# Mutating an antibody Fv against a Xenococcus protein

The starting design was an antibody Fv modelled against a putative cyanobacterial protein of the TIGR03792 family, from Xenococcus sp. PCC 7305.

Target, possibly a single domain: MGENKLKVLQTFLMIIEWLGFLVKPQLREKFLAEDQKIWTPILAESAGFLGKEIWLDPARDDRVFIIVRWRSREQWKAISPELLAEIDQKFALAMGTDNYQMLESTEYQSSKSIISS

Starting Fv: VH: DVQLQESGPSLVKPSQTLSLTCSVTGDTSKVFYWSWIRKFPGNRLEYMGYVLNSGVTYYNPSLKSRISITRDTSKNQYYLDLNSVTTEDTATYYCANNLLKYWGQGTLVTVSA VL: DIVLTQSPATLSVTPGNSVSLSCRASQSVLSSLHWYQQKSHESPRLLIKYAKNLESGIPSRFSGSGSGTDFTLSINSVETEDFGMYFCQQDLTDPYTFGGGTKLEIK

A model of the two together, with the target as the first chain:
């Protein structure tokens, strides 16, 4: 019984990339679609990519938060800066630079995770 | 790695609907968009459209009134329906994923009376 | 639609020599230009993504260059396994389009 509800305590350090965006409300769904089409496949090619979540604020329809989990900072930073710049330019063209703005770009280090079955 | 396999009829009559299935196996957790491409006789490739994991679709305007791309996430399958086919739709049809990195083997579909 | 014009249509080469394949876009595609190889009875294989980024598992004798409208795929010291069709593809502007291809064949 207890093993079926085992909490998995993770003690390894992973890196959390937390991005906050302001997006015109009528373009928020487009932002999510373009992100999934343009950014996510490139990030997922990295051996260090562990996952990506999209958080929406139920009280503010102009906010998008993107959380990327990385196995290590070294693997995260190993992605070619020139490739990342090309992808950023493609995304900016697809969205229109006046239609969104990054408000936050923050790095966190995970110390542990508790997982409910 | 991801493996793709197209399945469906090899012969379709004019005016009917061409329906194909792409079955996807392997590490599908890193597959984020699901595409159909076709190759005509004479080596011309056409990007038909895609569906994202979110369900958002894009269709080539040349096919927009005739094409539908859908997926079944529980089966790791996605589908092409092309309505009202003509002999000009005779082609090898490929499914592909993620920047066209993963491709199926292709399936020849002939449209003939 | 963005038209991708590949030249030459056919390129004959002796193994060991180097070649360059051209792809020209009718309008800028930035660096959203990708290169594929397709051998007889095979599916296309991604070689280069975003103009110059070599795909994992592709031999280093392949390289890409260019941006905007003019792009080049280079093969240094062609090997017998390299013969086949080569296509460029853009995914900046909908609809996504392919070039007409270059056939690389033994001289």
């Amino acid at each position: 019984m207890g093993e079926n509800k085992l909490k998995v305590l993770q003690t390894f350090l992973m890196i959390i990339e937390w991005l906050g965006f302001l997006v015109k409300p009528q373009l928020r769904e487009k932002f999510l679609a373009e992100d999934q089409k343009i950014w996510t496949p490139i990030l997922a090619e990295s051996a260090g990519f562990l996952g990506k979540e999209i958080w929406l604020d139920p009280a503010r329809d102009d906010r998008v938060f993107i959380i990327v989990r990385w196995r290590s900072r070294e693997q995260w930073k190993a992605i070619s800066p020139e490739l990342l710049a090309e992808i950023d330019q493609k995304f900016a063209l697809a969205m229109g630079t006046d239609n969104y703005q990054m408000l936050e770009s923050t790095e966190y280090q995970s110390s542990k995770s508790i997982i409910s079955s | 790695d991801v493996q793709l396999q197209e399945s469906g009829p090899s012969l379709v009559k004019p005016s009917q609907t061409l329906s194909l299935t792409c079955s996807v196996t392997g590490d599908t957790s890193k597959v984020f968009y699901w595409s159909w491409i076709r190759k005509f006789p004479g080596n011309r490739l056409e990007y038909m459209g895609y569906v994202l994991n979110s369900g958002v679709t894009y269709y080539n305007p040349s096919l927009k009134s005739r094409i539908s791309i859908t997926r079944d996430t529980s089966k790791n399958q996605y589908y092409l329906d092309l309505n009202s086919v003509t002999t000009e739709d005779t082609a090898t049809y490929y499914c592909a994923n993620n920047l066209l990195k993963y491709w199926g083997q292709g399936t020849l579909v002939t449209v003939s009376a | 639609d963005i038209v991708l014009t590949q030249s030459p249509a056919t390129l004959s080469v002796t193994p060991g020599n180097s070649v360059s394949l051209s792809c020209r876009a009718s309008q800028s595609v930035l660096s959203s230009l990708h290169w594929y190889q397709q051998k007889s009875h095979e599916s296309p294989r991604l070689l280069i993504k975003y103009a110059k980024n070599l795909e994992s598992g592709i031999p280093s004798r392949f390289s890409g260059s260019g941006s905007g409208t003019d792009f080049t795929l280079s093969i240094n010291s062609v090997e017998t396994e390299d013969f086949g069709m080569y296509f460029c593809q853009q995914d900046l502007t909908d609809p996504y389009t392919f070039g007409g291809g270059t056939k690389l064949e033994i001289k």

Residues are numbered sequentially along each chain, not by an antibody scheme. Every structure and binding effect described here is a computed prediction, not a measurement.

The Fv sat across two helical stretches of the target. The heavy chain covered the one from Ala33 to Glu45, with heavy Phe32, Tyr33, Tyr50 and Leu52 packed along it and heavy Lys101 paired with target Glu45. The light chain mainly covered the one from Leu83 to Leu93, where light Tyr50 and Asp91 converged on target Lys90. Each mutant was made from the best design so far, called the parent, and compared with it.

## Heavy Thr28Val/light Tyr96Glu

This pair of mutations was predicted to be advantageous, and the mutant became the parent. Heavy position 28, in CDR-H1, had no steady target contact before or after. In CDR-L3, light Tyr96 had hydrogen-bonded to target Lys37, whereas the glutamate made no lasting contact. Heavy Tyr50 also lost its hydrogen bond to that lysine.

Elsewhere, heavy Lys30 gained a hydrogen bond to the backbone of target Ala44, heavy Asn98 packed against target Pro41, and light Lys49 met target Ile42. The Fv may have settled into a better fit, but neither mutation can be credited alone.

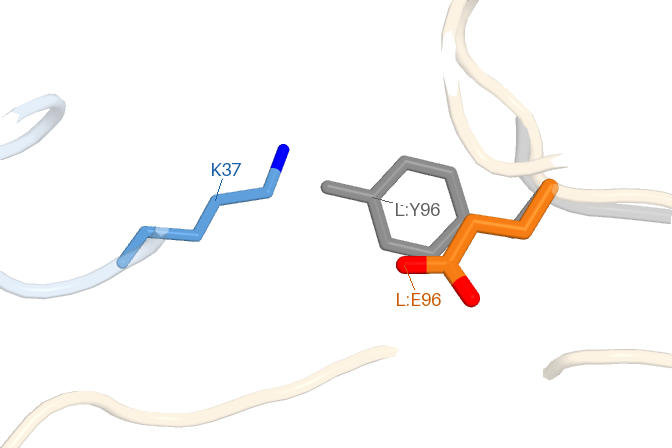
Light Tyr96Glu near target Lys37, with the old side chain in gray, the new one in orange and the target in blue. Throughout, dashed lines are the polar contacts of just the one model drawn; the text goes by what most predictions agree on, which may be fewer bonds.

## Heavy Asn53Asp

The modelled interaction got stronger with Asn53Asp, and this mutant took over as parent. Both side chains only grazed target Gln36 from CDR-H2. The backbone of heavy Phe32 gained a hydrogen bond to Gln36, while light Lys52 lost its salt bridge to target Glu86. That trade does not clearly explain the gain.

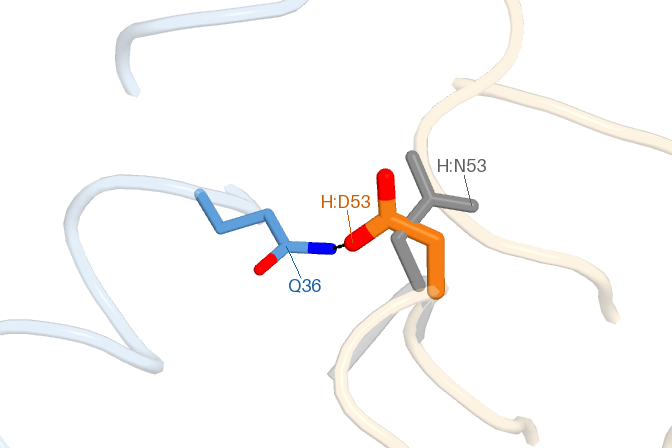
Heavy Asn53Asp beside target Gln36.

## Heavy Asn98Asp

Asn98Asp, in CDR-H3, was predicted to be damaging. The aspartate still rested on target Pro41, but the salt bridge between heavy Lys101 and target Glu45 disappeared. A new negative charge may have competed for the lysine or been unwelcome near the glutamate.

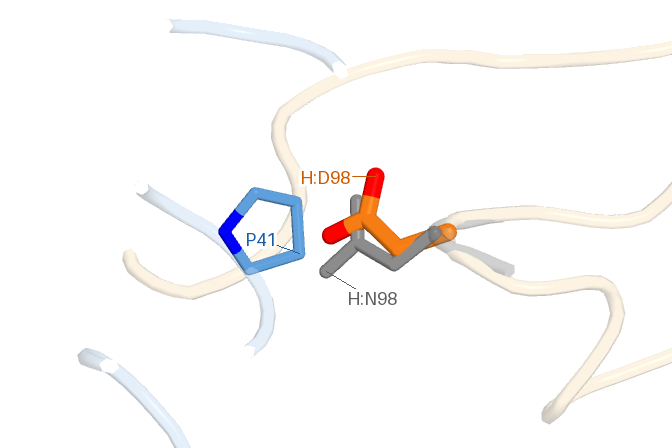
Heavy Asn98Asp against target Pro41.

## Light Leu30Tyr/Tyr50Asp

With these two mutations, the modelled interaction got much weaker. Light Tyr50, in CDR-L2, had lain across target Leu83, Glu86, Ile87 and Lys90 and hydrogen-bonded to the lysine. The short aspartate hardly reached any of them. In CDR-L1, light position 30 shifted from target Gln89 to Leu93, and farther off, light Asp94 formed a salt bridge with target Lys37. Losing the broad aromatic surface is the likeliest cause, though it was not tested separately.

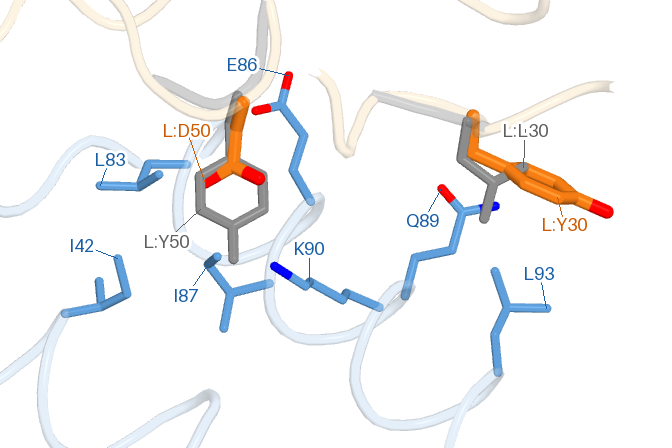
Light Leu30Tyr/Tyr50Asp with target Ile42, Leu83, Glu86, Ile87, Gln89, Lys90 and Leu93.

## Heavy Lys30Ile/Phe32Tyr

This CDR-H1 double mutant weakened the modelled interaction. Heavy position 30 merely brushed target Ala44 as either residue. Heavy Tyr32 kept the backbone hydrogen bond to target Gln36 and the packing on Thr40 and Ala44, but lost Pro41. The added hydroxyl may have displaced the ring from this largely nonpolar patch, although removing the lysine could also have mattered.

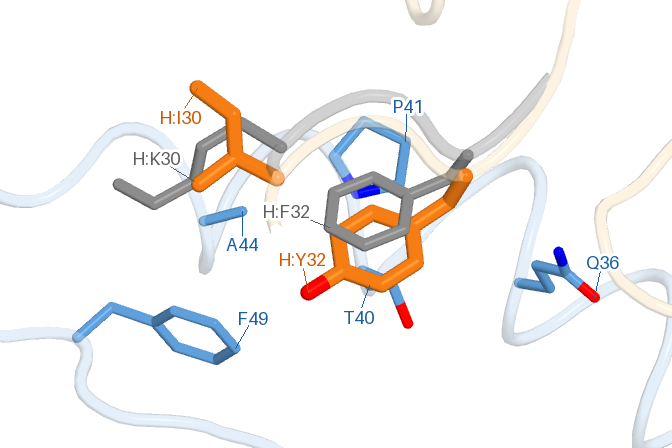
Heavy Lys30Ile/Phe32Tyr with target Gln36, Thr40, Pro41, Ala44 and Phe49.

## Light Asp91Asn

The prediction for Asp91Asn, in CDR-L3, was that it was damaging. The backbone hydrogen bond to target Lys90 survived, but the side chain's salt bridge became an ordinary hydrogen bond. Since asparagine is nearly the same shape as aspartate, the negative charge itself appears to have been valuable.

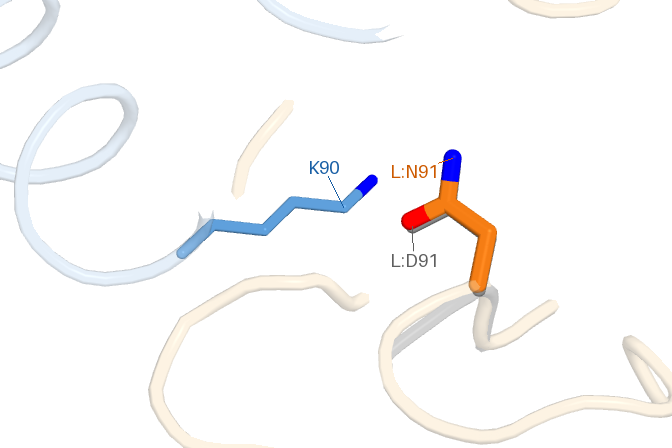
Light Asp91Asn facing target Lys90.

## Heavy Tyr50Asp/light Leu92Tyr

The modelled interaction got weaker when these mutations were combined. Heavy Tyr50, in CDR-H2, had packed against target Lys37, and the aspartate formed a salt bridge with it instead. Light Tyr92, in CDR-L3, packed on target Leu93 as the leucine had. The heavy chain also gained contacts with target Ala33, Glu34 and Gln36.

The contacts alone do not account for the decline. A ring along the lysine's hydrocarbon stem may have been worth more than a charge at its tip, or the bulkier light residue may have fitted poorly.

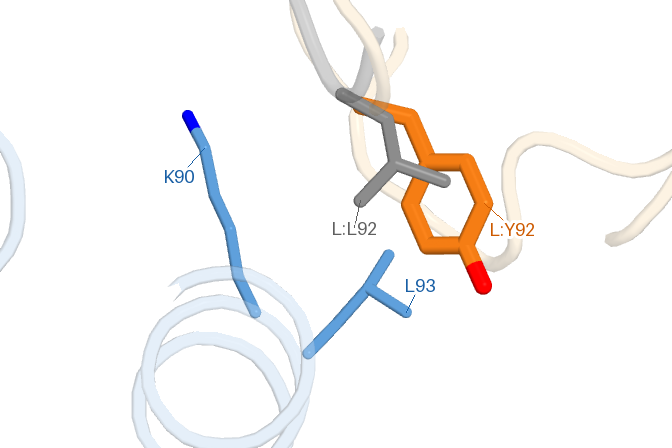
Light Leu92Tyr near target Lys90 and Leu93.

## Heavy Leu99Ile/light Glu96Trp

Together, these mutations were predicted to be damaging. Heavy position 99, in CDR-H3, stayed against target Ile42. Light Trp96 packed on target Lys37, which the glutamate had only skimmed in the parent, and heavy Tyr50 regained its hydrogen bond to that lysine. This echoed the starting design, hinting that a ring at light 96 was unhelpful despite its contacts. The isoleucine's different branching could equally have been responsible.

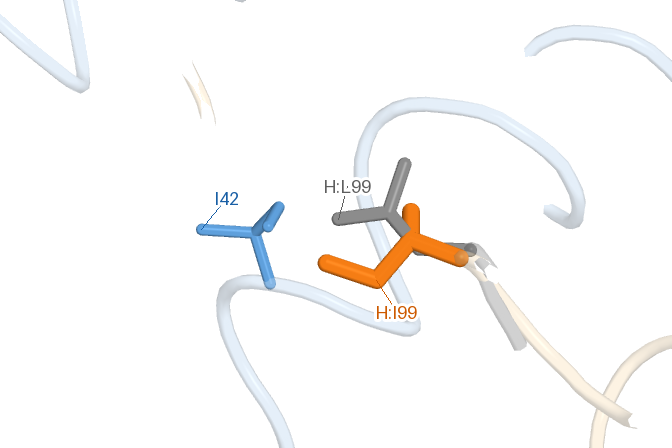
Heavy Leu99Ile against target Ile42.

## Heavy Ser29Thr

Ser29Thr was predicted to be tolerated, and the parent was kept. Neither side chain at this CDR-H1 position had a persistent contact with the target, so the extra methyl group presumably had little to affect.

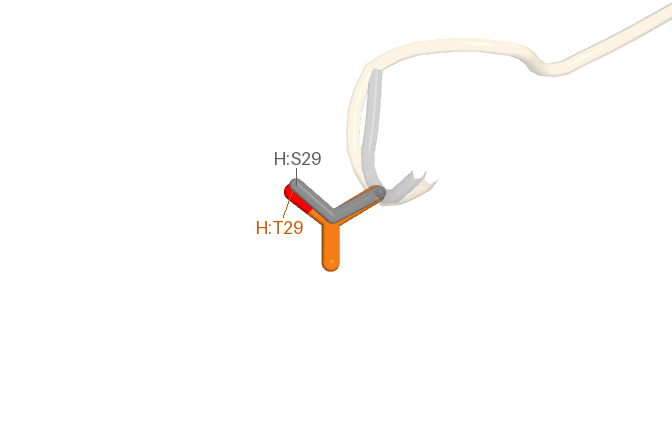
Heavy Ser29Thr, with no target residue close enough to be drawn.

## Light Glu96Asp

Shortening light Glu96 to aspartate left the modelled interaction about the same, and the parent stayed. The marginal contact with target Lys37 faded. The two acids seemed interchangeable, which suggests that the parent did not rely on this side chain reaching the lysine.

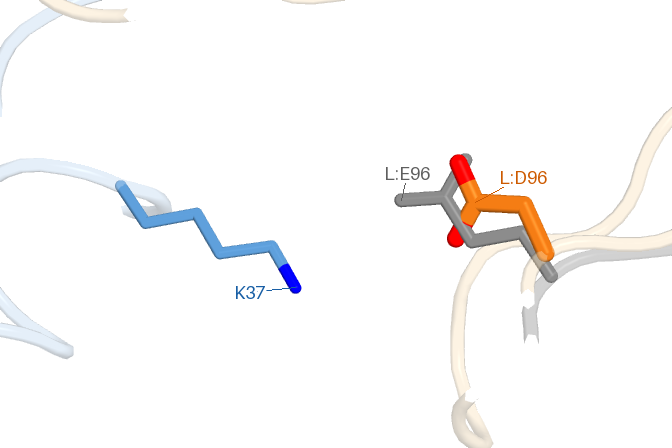
Light Glu96Asp near target Lys37.

## Heavy Tyr50Phe/light Asp91Gly

This combination was predicted to be severely damaging. Heavy Phe50 preserved the packing on target Lys37. Light Gly91 kept the backbone hydrogen bond to target Lys90 but had no side chain for the salt bridge, and light Asp94 again paired with Lys37. Given the asparagine result, the missing charge probably contributed. Glycine's flexibility or the lost tyrosine hydroxyl may have added to the cost.

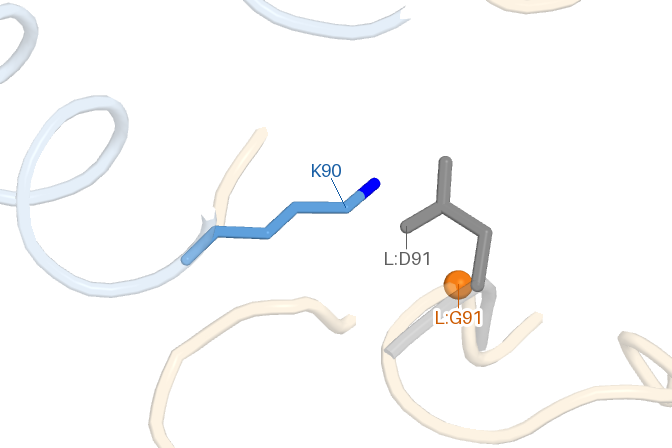
Light Asp91Gly facing target Lys90.

## Heavy Tyr33Lys/Ser54Asp

Introducing these two charges made the modelled interaction far weaker. Heavy Tyr33, in CDR-H1, had packed on target Lys37 and Pro41, while its replacement scarcely met Lys37. In CDR-H2, heavy position 54 gave up its faint contact with target Gln36. Heavy Phe32 lost its backbone hydrogen bond, and the light Asp94 bridge to Lys37 reappeared. Trading a well-packed ring for a positive charge beside a target lysine is a plausible cause, though the aspartate may share the blame.

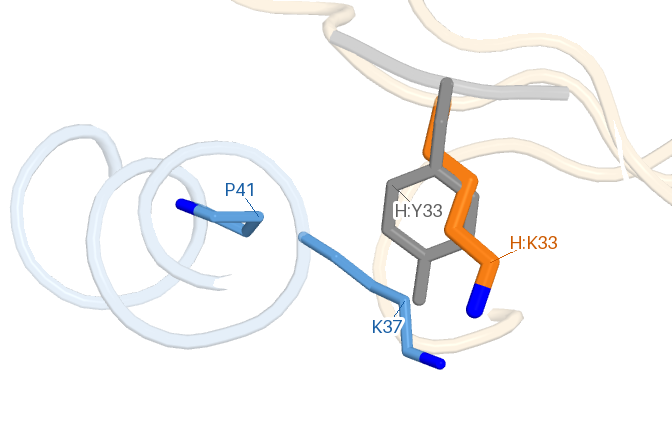
Heavy Tyr33Lys with target Lys37 and Pro41.

## Heavy Ser54Thr

Ser54Thr made no appreciable difference to the modelled interaction and was not carried forward. The threonine had no regular target contact, and the hydrogen bond from the heavy Phe32 backbone to target Gln36 was lost. Neither that bond nor the serine's glancing contact with Gln36 therefore seemed essential.

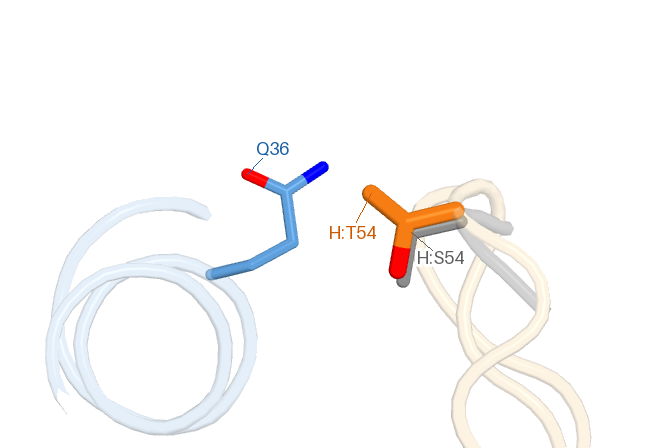
Heavy Ser54Thr near target Gln36.

## Light Leu92Arg

An arginine in place of light Leu92 was predicted to be highly damaging. The leucine had packed against target Leu93, which the arginine only just reached. Light Leu30 picked up a contact with Leu93, and light Asp94 bridged to target Lys37. A long, positive side chain was probably a poor match for a nonpolar spot close to target Lys90.

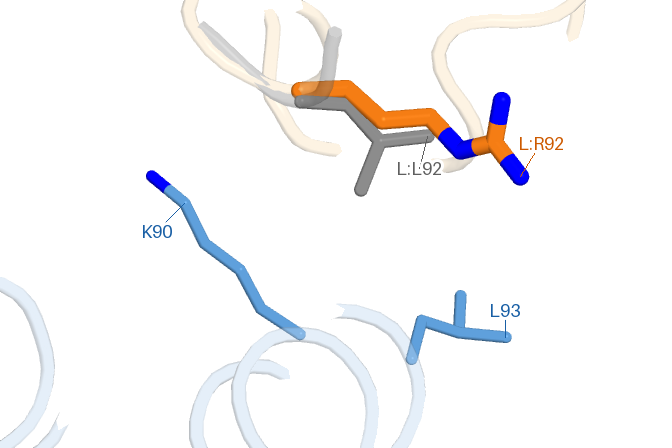
Light Leu92Arg with target Lys90 and Leu93.

## Light Leu92Val

Valine at the same position was predicted to be tolerated, leaving the parent in place. It made only slight contact with target Lys90 and Leu93, and light Leu30 again packed on Leu93. Since the arginine mutant had also lost close packing here, its large penalty more likely came from charge or bulk than from the missing leucine.

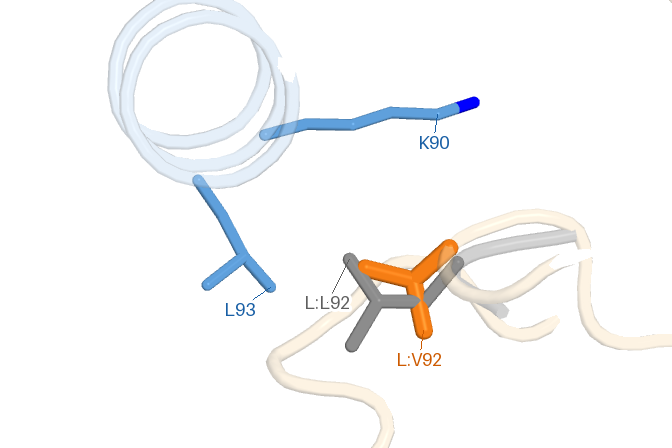
Light Leu92Val with target Lys90 and Leu93.

## Heavy Leu52His

The modelled interaction got much weaker with Leu52His, in CDR-H2. The leucine had packed on target Ala33 and Gln36, and histidine exchanged this for a hydrogen bond to Gln36. Heavy Phe32 lost its contacts with target Gln36 and Ala44, and heavy Tyr33 came off target Pro41, while heavy Lys30 moved against target Ala44 and Phe49. The polar ring seems to have unseated the neighbouring aromatic residues as well as giving up the leucine's packing.

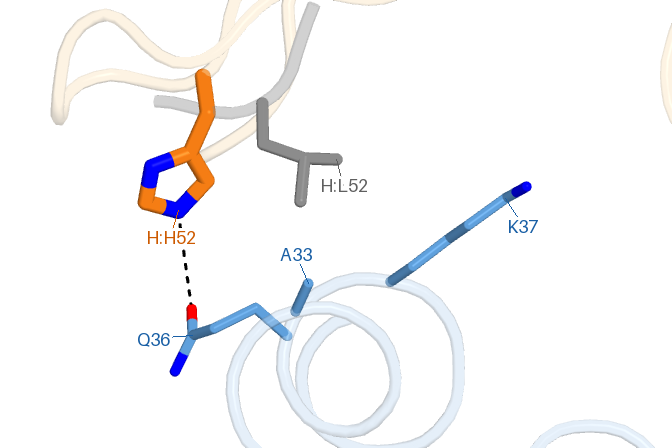
Heavy Leu52His with target Ala33, Gln36 and Lys37.

## Heavy Ser54Leu/Asn98Tyr

These two larger side chains were predicted to be damaging as a pair. Heavy Leu54 packed on target Leu32 and Gln36, and the backbones of heavy Asp53 and Leu54 hydrogen-bonded to Gln36, while that of heavy Phe32 no longer did. Heavy Tyr98 lost the asparagine's contact with target Pro41, as did heavy Tyr33. Light Asp94 paired with target Lys37 once more. The gains at the edge may not have repaid the loss around Pro41, but the two mutations' effects cannot be separated.

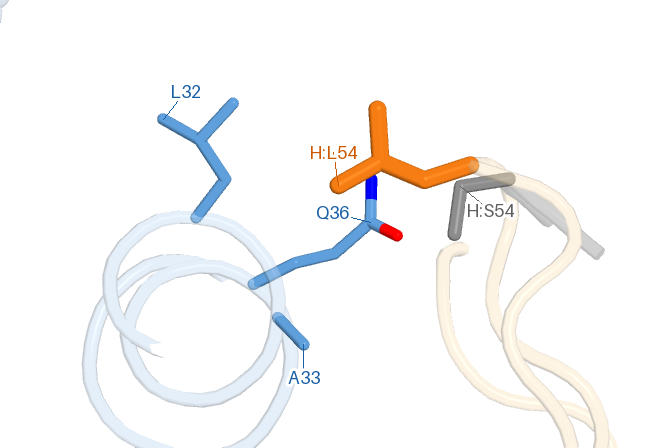
Heavy Ser54Leu with target Leu32, Ala33 and Gln36.

## The final design

The best design carried heavy Thr28Val/Asn53Asp and light Tyr96Glu.

Final Fv: VH: DVQLQESGPSLVKPSQTLSLTCSVTGDVSKVFYWSWIRKFPGNRLEYMGYVLDSGVTYYNPSLKSRISITRDTSKNQYYLDLNSVTTEDTATYYCANNLLKYWGQGTLVTVSA VL: DIVLTQSPATLSVTPGNSVSLSCRASQSVLSSLHWYQQKSHESPRLLIKYAKNLESGIPSRFSGSGSGTDFTLSINSVETEDFGMYFCQQDLTDPETFGGGTKLEIK

Its modelled interaction was far stronger than that of the starting design, and the predicted interface was moderately confident. None of the new side chains made a firm target contact, so their effects were probably indirect.

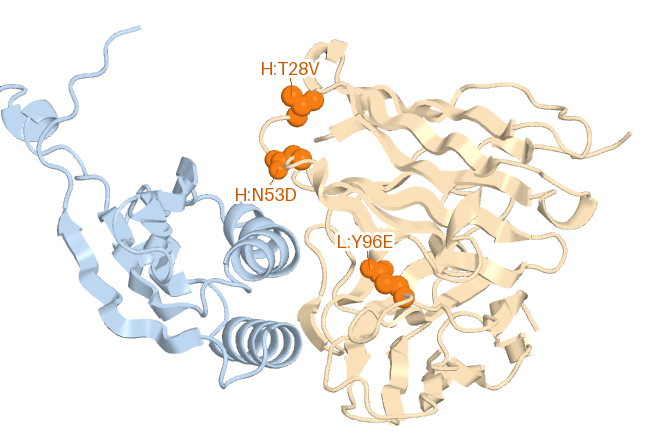
The final complex, with the target in pale blue, the Fv in pale orange and the side chains that differ from the start as orange spheres.

## What this target wants from a binder

Along target Ala33 to Glu45, the predictions favored close packing. Heavy 52 suited leucine, and heavy 98 did best as a small, neutral asparagine against Pro41, with heavy Lys101 paired to Glu45. Heavy Phe32, Tyr33, Tyr50 and Leu99 also looked worth keeping, although they were only changed in double mutants.

Around target Lys90, the predictions favored a negative charge at light 91, a modest aliphatic side chain at light 92 and, on paired evidence, tyrosine at light 50. Either acid served at light 96, and serine or threonine at heavy 29 and 54.

They argued against histidine at heavy 52, aspartate at heavy 98, arginine at light 92 and swapping packed rings for charged side chains. New salt bridges to target Lys37 appeared only in mutants predicted to bind more weakly, so an added contact was no reason in itself to keep a mutation.